User: I have a target and a nanobody designed against it.

The target, a PaRep2b domain-containing protein from an unclassified Pyrobaculum, possibly just one domain: MEEGRSRSALRLVGLERDGVKVLDVKTEEKDDKLYVTLRAEVDGAAGEYKITFYREGSGARRLMFYVKGEEAVARVVKLVEVLTGERPSVAERPDGLTRIGGAGRHIDALARYEELREAIERWSNR

The starting nanobody: EVQLVESGGGLVQAGGSLRLSCVASGITFSSDPIAWYRQPPGNERDWVATIFEPDELYADSVKGRFTVSRDNAKNTLYLQMNSLEPEDTATYYCWDFDREIWGQGTLVTVSS

Where do they meet?

Advisor: On a set of target strands and their loops. Target Tyr66 and Leu97 offer nonpolar surface, with Lys33, Arg93 and Arg99 supplying positive charge and Asp31, Asp32 and Asp95 negative charge. All three nanobody CDRs and some framework take part. Numbering is sequential along each chain, not an antibody scheme. Every structure and outcome here is computed, not measured.

User: Quick check on binder Phe97→Asp in CDR3: gain, loss or wash?

Advisor: A predicted gain. Phe97 packs against target Tyr66 and Arg93. Asp still hydrogen-bonds to Tyr66 and adds salt bridges to target Arg93 and Arg99, so a carboxylate seems to suit this basic patch better than a ring. This mutant becomes the baseline, the design to beat.

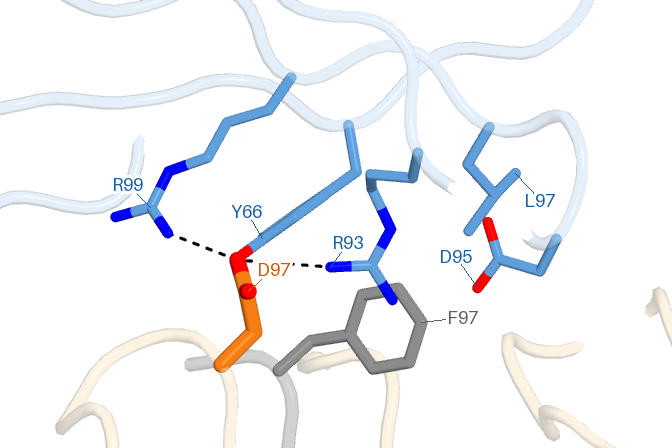
Binder Phe97→Asp, with the old side chain gray, the new one orange, and target Tyr66, Arg93, Asp95, Leu97 and Arg99 blue. Only one of the repeated predictions is pictured each time, with dashes for its possible hydrogen bonds; the discussion ignores those that don't recur across predictions.

User: Would Ser31→Tyr in CDR1 be preferred over that baseline?

Advisor: No, neither is predicted to bind better. Ser31 hydrogen-bonds to target Tyr35 and touches Lys50. Tyr instead bonds to target Glu28 and rests against Tyr35, apparently an even trade.

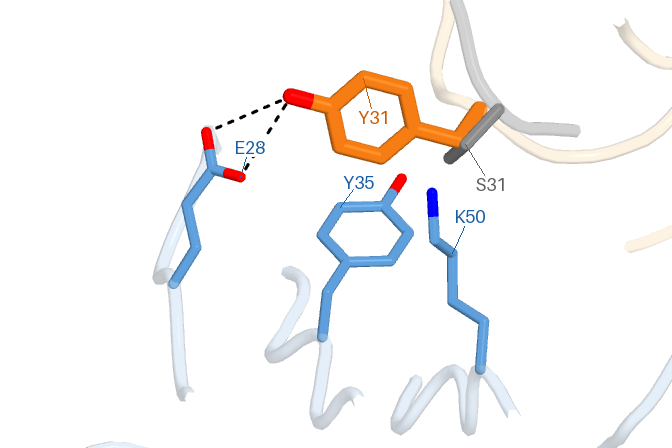
Binder Ser31→Tyr with target Glu28, Tyr35 and Lys50.

User: Should I expect Thr50→Tyr in CDR2 to boost binding?

Advisor: No, expect a decline. Thr50 sits against target Asp95 and hydrogen-bonds to it. Tyr only grazes target Arg93, and the nanobody docks differently, suggesting that the ring does not fit.

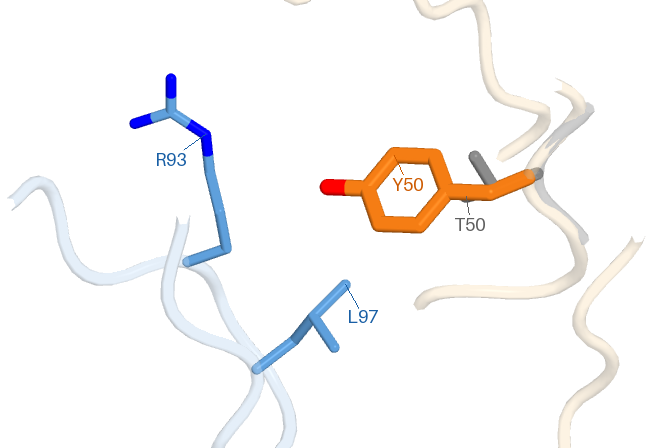
Binder Thr50→Tyr with target Arg93 and Leu97, the old binder superimposed on the new pose.

User: How would binding shift with Gly26→Arg in CDR1?

Advisor: It is not predicted to shift. Gly and Arg both just brush target Asp31, and the new charge forms no salt bridge.

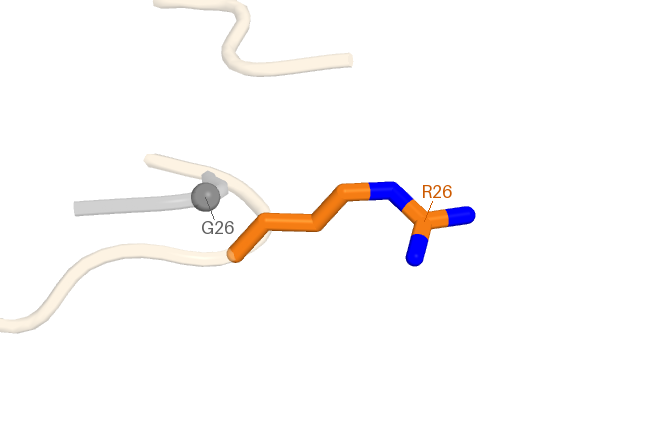
Binder Gly26→Arg, with no target residue near enough to draw.

User: After binder Asp32→Arg, Leu57→Glu and Arg99→Tyr together, does binding go down?

Advisor: Yes, it goes down in the prediction. In CDR1, Asp32 pairs with target Lys33 and bonds to Tyr35, whereas Arg puts like charges together. In CDR2, Glu57 loses leucine's contact with target Leu97. In CDR3, Tyr99 replaces a salt bridge to target Asp32 with a hydrogen bond. Any of these could contribute.

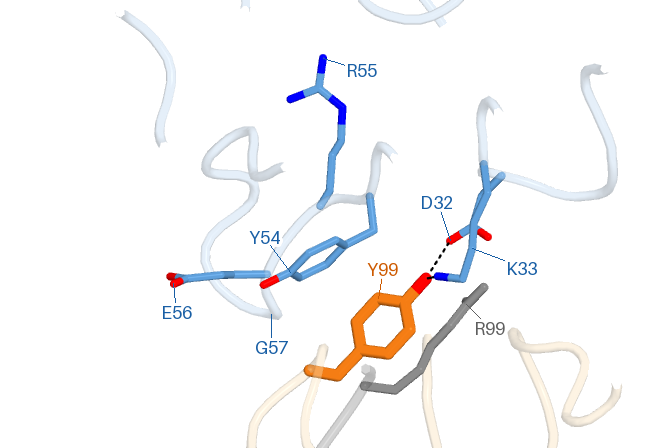
Binder Arg99→Tyr with target Asp32, Lys33, Tyr54, Arg55, Glu56 and Gly57.

User: Tell me whether binder Arg99→His alone affects binding.

Advisor: It doesn't appear to in the prediction. His gives up the salt bridge to target Asp32 but also removes a positive charge beside target Lys33, so the effects may cancel. Binder Asp32 also loses its polar contacts while new packing appears elsewhere.

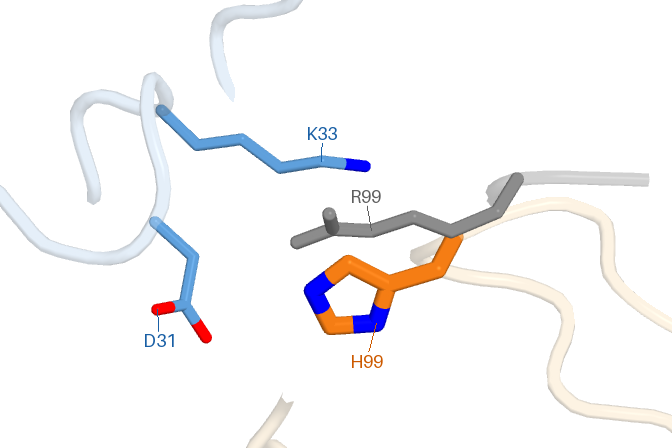
Binder Arg99→His with target Asp31 and Lys33, the old binder superimposed on the new pose.

User: Binder Ser31→Asp, Asp32→Val and Asp97→Tyr together: gain, loss or wash?

Advisor: A predicted loss. Asp31 gains a salt bridge to target Lys50, but Val32 cannot pair with target Lys33 or bond to Tyr35. Tyr97 packs on target Tyr66 and Arg93 and bonds to Asp95, yet surrenders both arginine salt bridges. Losing two acids is a plausible cause, though no swap is isolated.

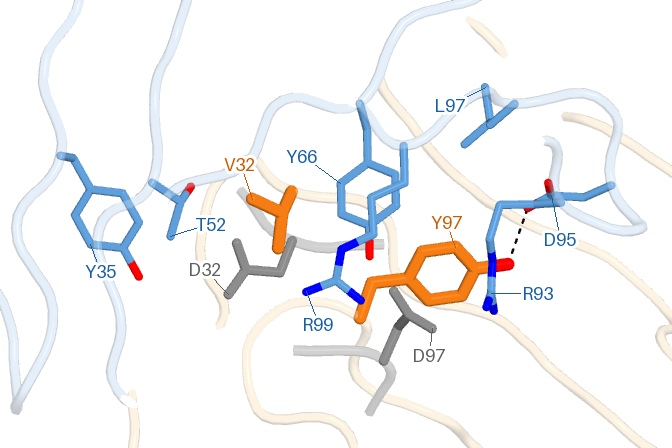
Binder Asp97→Tyr and Asp32→Val with target Tyr35, Thr52, Tyr66, Arg93, Asp95, Leu97 and Arg99.

User: Would Pro33→Phe in CDR1 be preferred over the baseline?

Advisor: No, the baseline is predicted to bind better. Pro33 lies against target Tyr66 and Leu97. Phe keeps both and reaches Arg93 and Asp95, but binder Asp32 trades target Lys33 for Lys50, and binder Asp97 stops packing on Arg93. The ring may displace its neighbors.

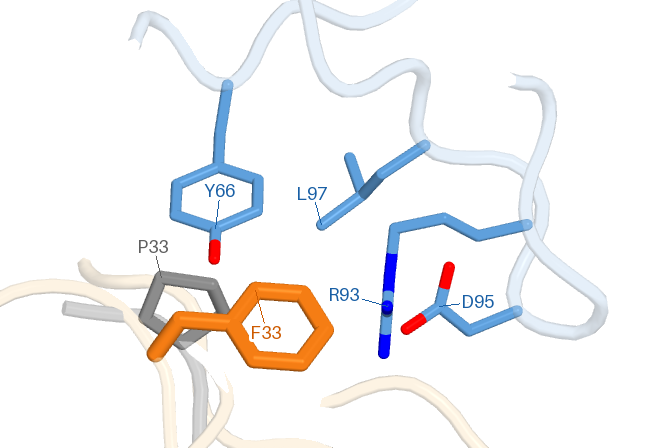
Binder Pro33→Phe with target Tyr66, Arg93, Asp95 and Leu97.

User: Should I expect binder Asp32→Gly to boost binding?

Advisor: No, expect a decline. The salt bridge to target Lys33 and the hydrogen bond to Tyr35 vanish, and Gly makes no lasting contact. It may also loosen the loop. This single swap suggests that the acid matters.

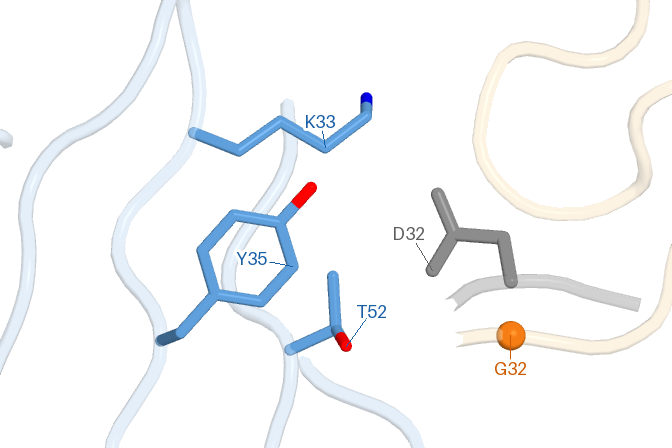
Binder Asp32→Gly with target Lys33, Tyr35 and Thr52.

User: How would binding shift with binder Gly26→Val?

Advisor: No shift is predicted. Like Gly and Arg, Val only skims target Asp31, so this position seems peripheral.

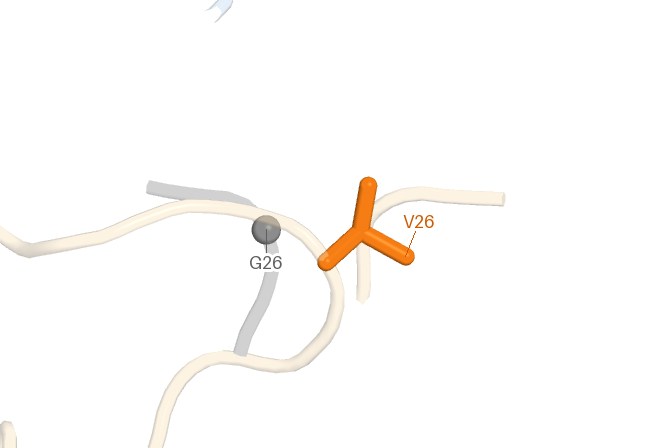
Binder Gly26→Val, with no target residue within drawing range.

User: After binder Pro33→Asp, does binding go down?

Advisor: Yes, predicted binding drops sharply. The mutant has no reliable docked arrangement, so its contacts cannot be read. Presumably a charge is costly where proline covers target Tyr66 and Leu97.

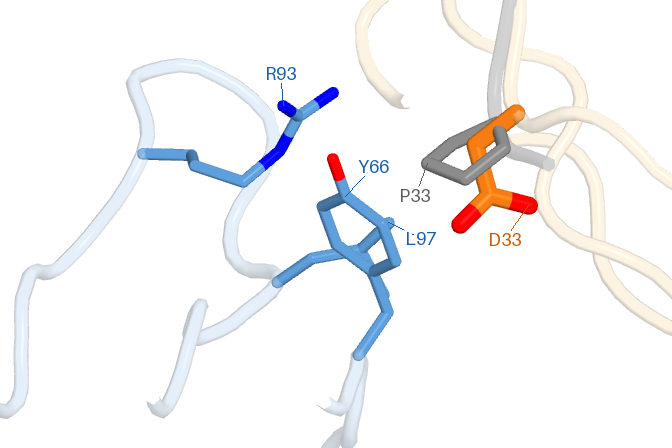
Binder Pro33→Asp with target Tyr66, Arg93 and Leu97, the mutant superimposed on the earlier pose.

User: Tell me whether binder Ser31→Thr affects binding.

Advisor: Predicted binding looks unchanged. Ser hydrogen-bonds to target Tyr35 and Thr to target Lys50, so the hydroxyl simply changes partners.

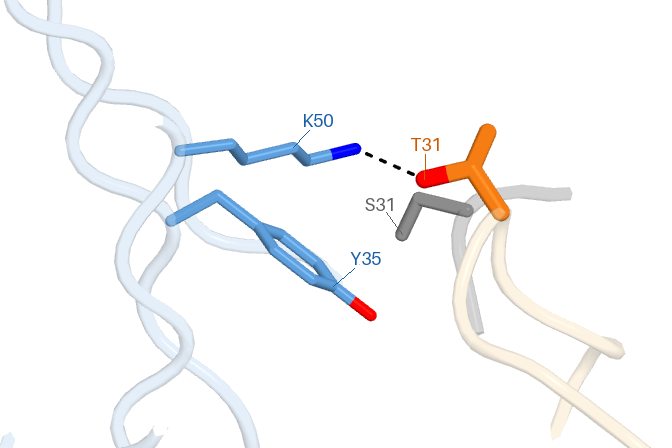
Binder Ser31→Thr with target Tyr35 and Lys50.

User: Phe52→Gly in CDR2: gain, loss or wash?

Advisor: A predicted loss. Phe52 covers target Tyr66 and Leu97, while Gly holds no steady contact. Binder Pro54 now meets Leu97, but apparently cannot make up for the missing ring.

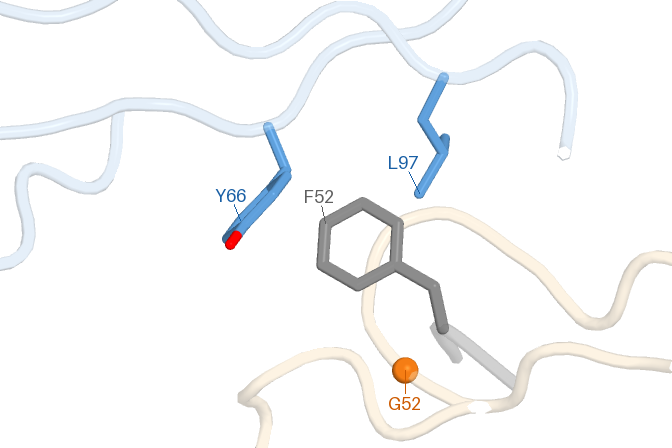
Binder Phe52→Gly with target Tyr66 and Leu97.

User: Would binder Asp32→Glu be preferred over the baseline?

Advisor: Yes, it is predicted to bind better. Glu keeps the salt bridge to target Lys33 and the hydrogen bond to Tyr35, and also packs against Tyr35, as binder Ser30 now does. The extra methylene seems to give a closer fit with the same charge. Glu32 joins Asp97 in the baseline.

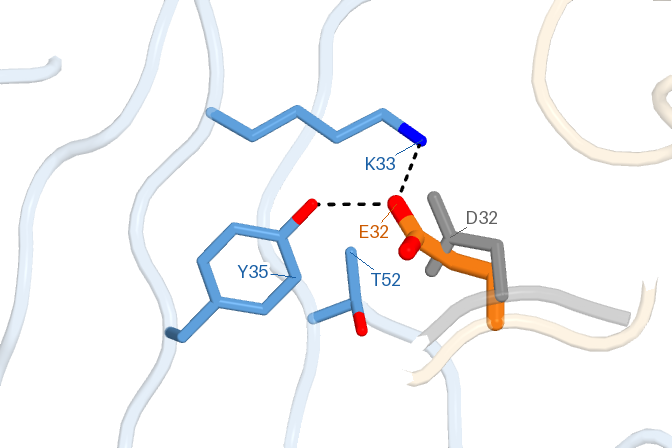
Binder Asp32→Glu with target Lys33, Tyr35 and Thr52.

User: Should I expect Asp98→Met in CDR3 to boost binding?

Advisor: Yes, a boost is predicted. Asp98 forms a salt bridge with target Lys33 and bonds to Tyr66. Met gives up that charge pair but still packs on both residues, reaches target Tyr54, and makes backbone hydrogen bonds to target Tyr66 and Arg99. A flexible nonpolar chain probably fills this aromatic-lined spot better. Met98 is carried forward.

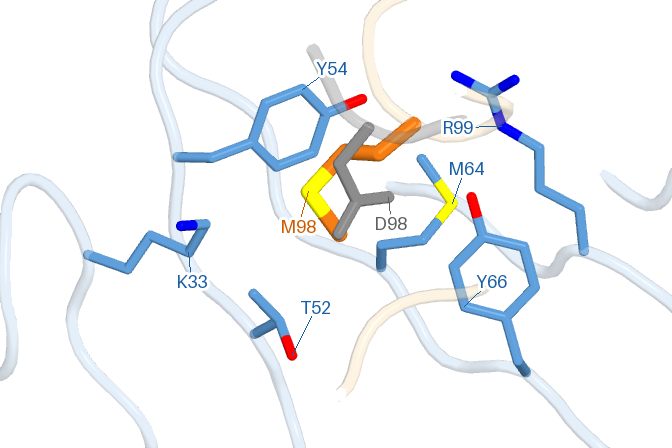
Binder Asp98→Met with target Lys33, Thr52, Tyr54, Met64, Tyr66 and Arg99.

User: How would binding shift with binder Ser31→Asp, Pro33→Leu and Leu57→Ile together?

Advisor: It is predicted to strengthen. Ser31 makes only glancing contacts in this baseline, whereas Asp pairs with target Lys30 and hydrogen-bonds to Tyr35, a bond that binder Ser30 and Glu32 lose. Leu33 packs on target Tyr66 and Arg93 rather than Tyr66 and Leu97. Ile57 keeps leucine's contacts with target Asp95 and Leu97. All three enter the baseline, and the credit cannot be divided.

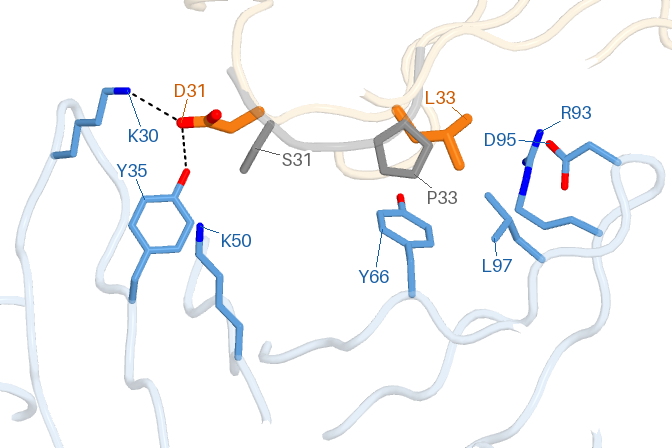
Binder Pro33→Leu and Ser31→Asp with target Lys30, Tyr35, Lys50, Tyr66, Arg93, Asp95 and Leu97.

User: After binder Thr50→Leu, does binding go down?

Advisor: Yes, predicted binding falls steeply. Leu still touches target Asp95 but cannot hydrogen-bond to it, and binder Met98 loses its backbone bond to target Tyr66. Both Leu and Tyr are bulkier than Thr and lose the Asp95 bond, which suggests a need for a small, well-placed hydroxyl.

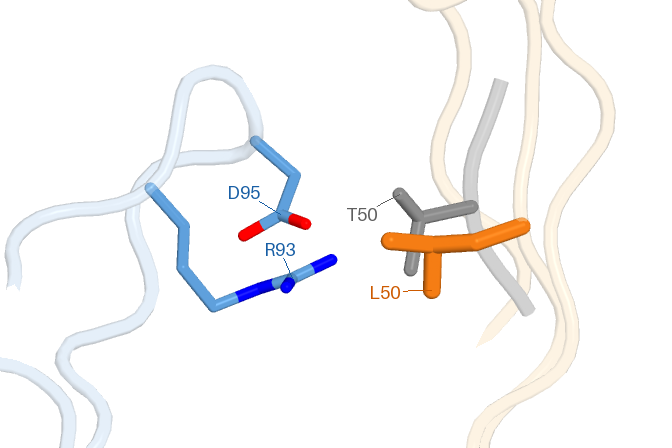
Binder Thr50→Leu with target Arg93 and Asp95.

User: Which design comes out best overall?

Advisor: The one combining Ser31→Asp, Asp32→Glu, Pro33→Leu, Leu57→Ile, Phe97→Asp and Asp98→Met. It is predicted to bind far better than the start, with a confidently modelled interface.

Its sequence: EVQLVESGGGLVQAGGSLRLSCVASGITFSDELIAWYRQPPGNERDWVATIFEPDEIYADSVKGRFTVSRDNAKNTLYLQMNSLEPEDTATYYCWDDMREIWGQGTLVTVSS

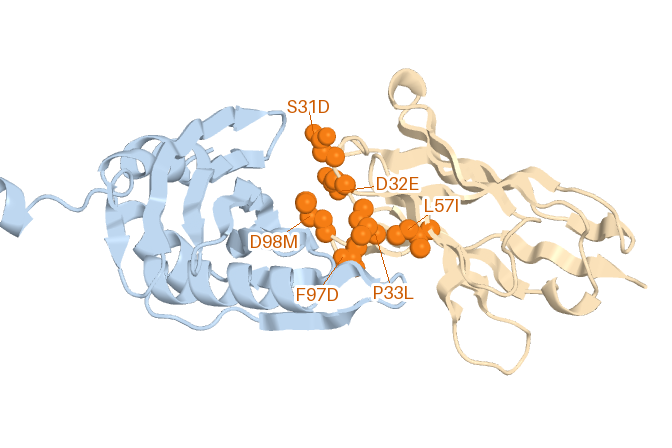
The whole final complex, with the target pale blue, the binder pale orange, and side chains that differ from the start as orange spheres.

User: So what does this target want from a binder?

Advisor: The predictions favor acids facing its basic residues: binder Asp97 against target Arg93 and Arg99, and binder Glu32 against target Lys33. Around target Tyr66 they favor nonpolar side chains, with the ring of binder Phe52, flexible Met98, and a moderate-sized residue such as Leu or Pro at 33. At the target loop carrying Asp95, they favor binder Thr50 and its hydrogen bond, flanked by Trp47 and Ile57. Binder Asp31, Leu33 and Ile57 are supported only as a group, while positions 26, 31 and 99 tolerate the single swaps tried.

The predictions argue against bulky replacements for binder Thr50, Asp or Phe at 33, and stripping the side chain from 32 or 52. More contacts or an extra salt bridge do not guarantee a better predicted fit: the side chain has to suit its patch in both size and chemistry.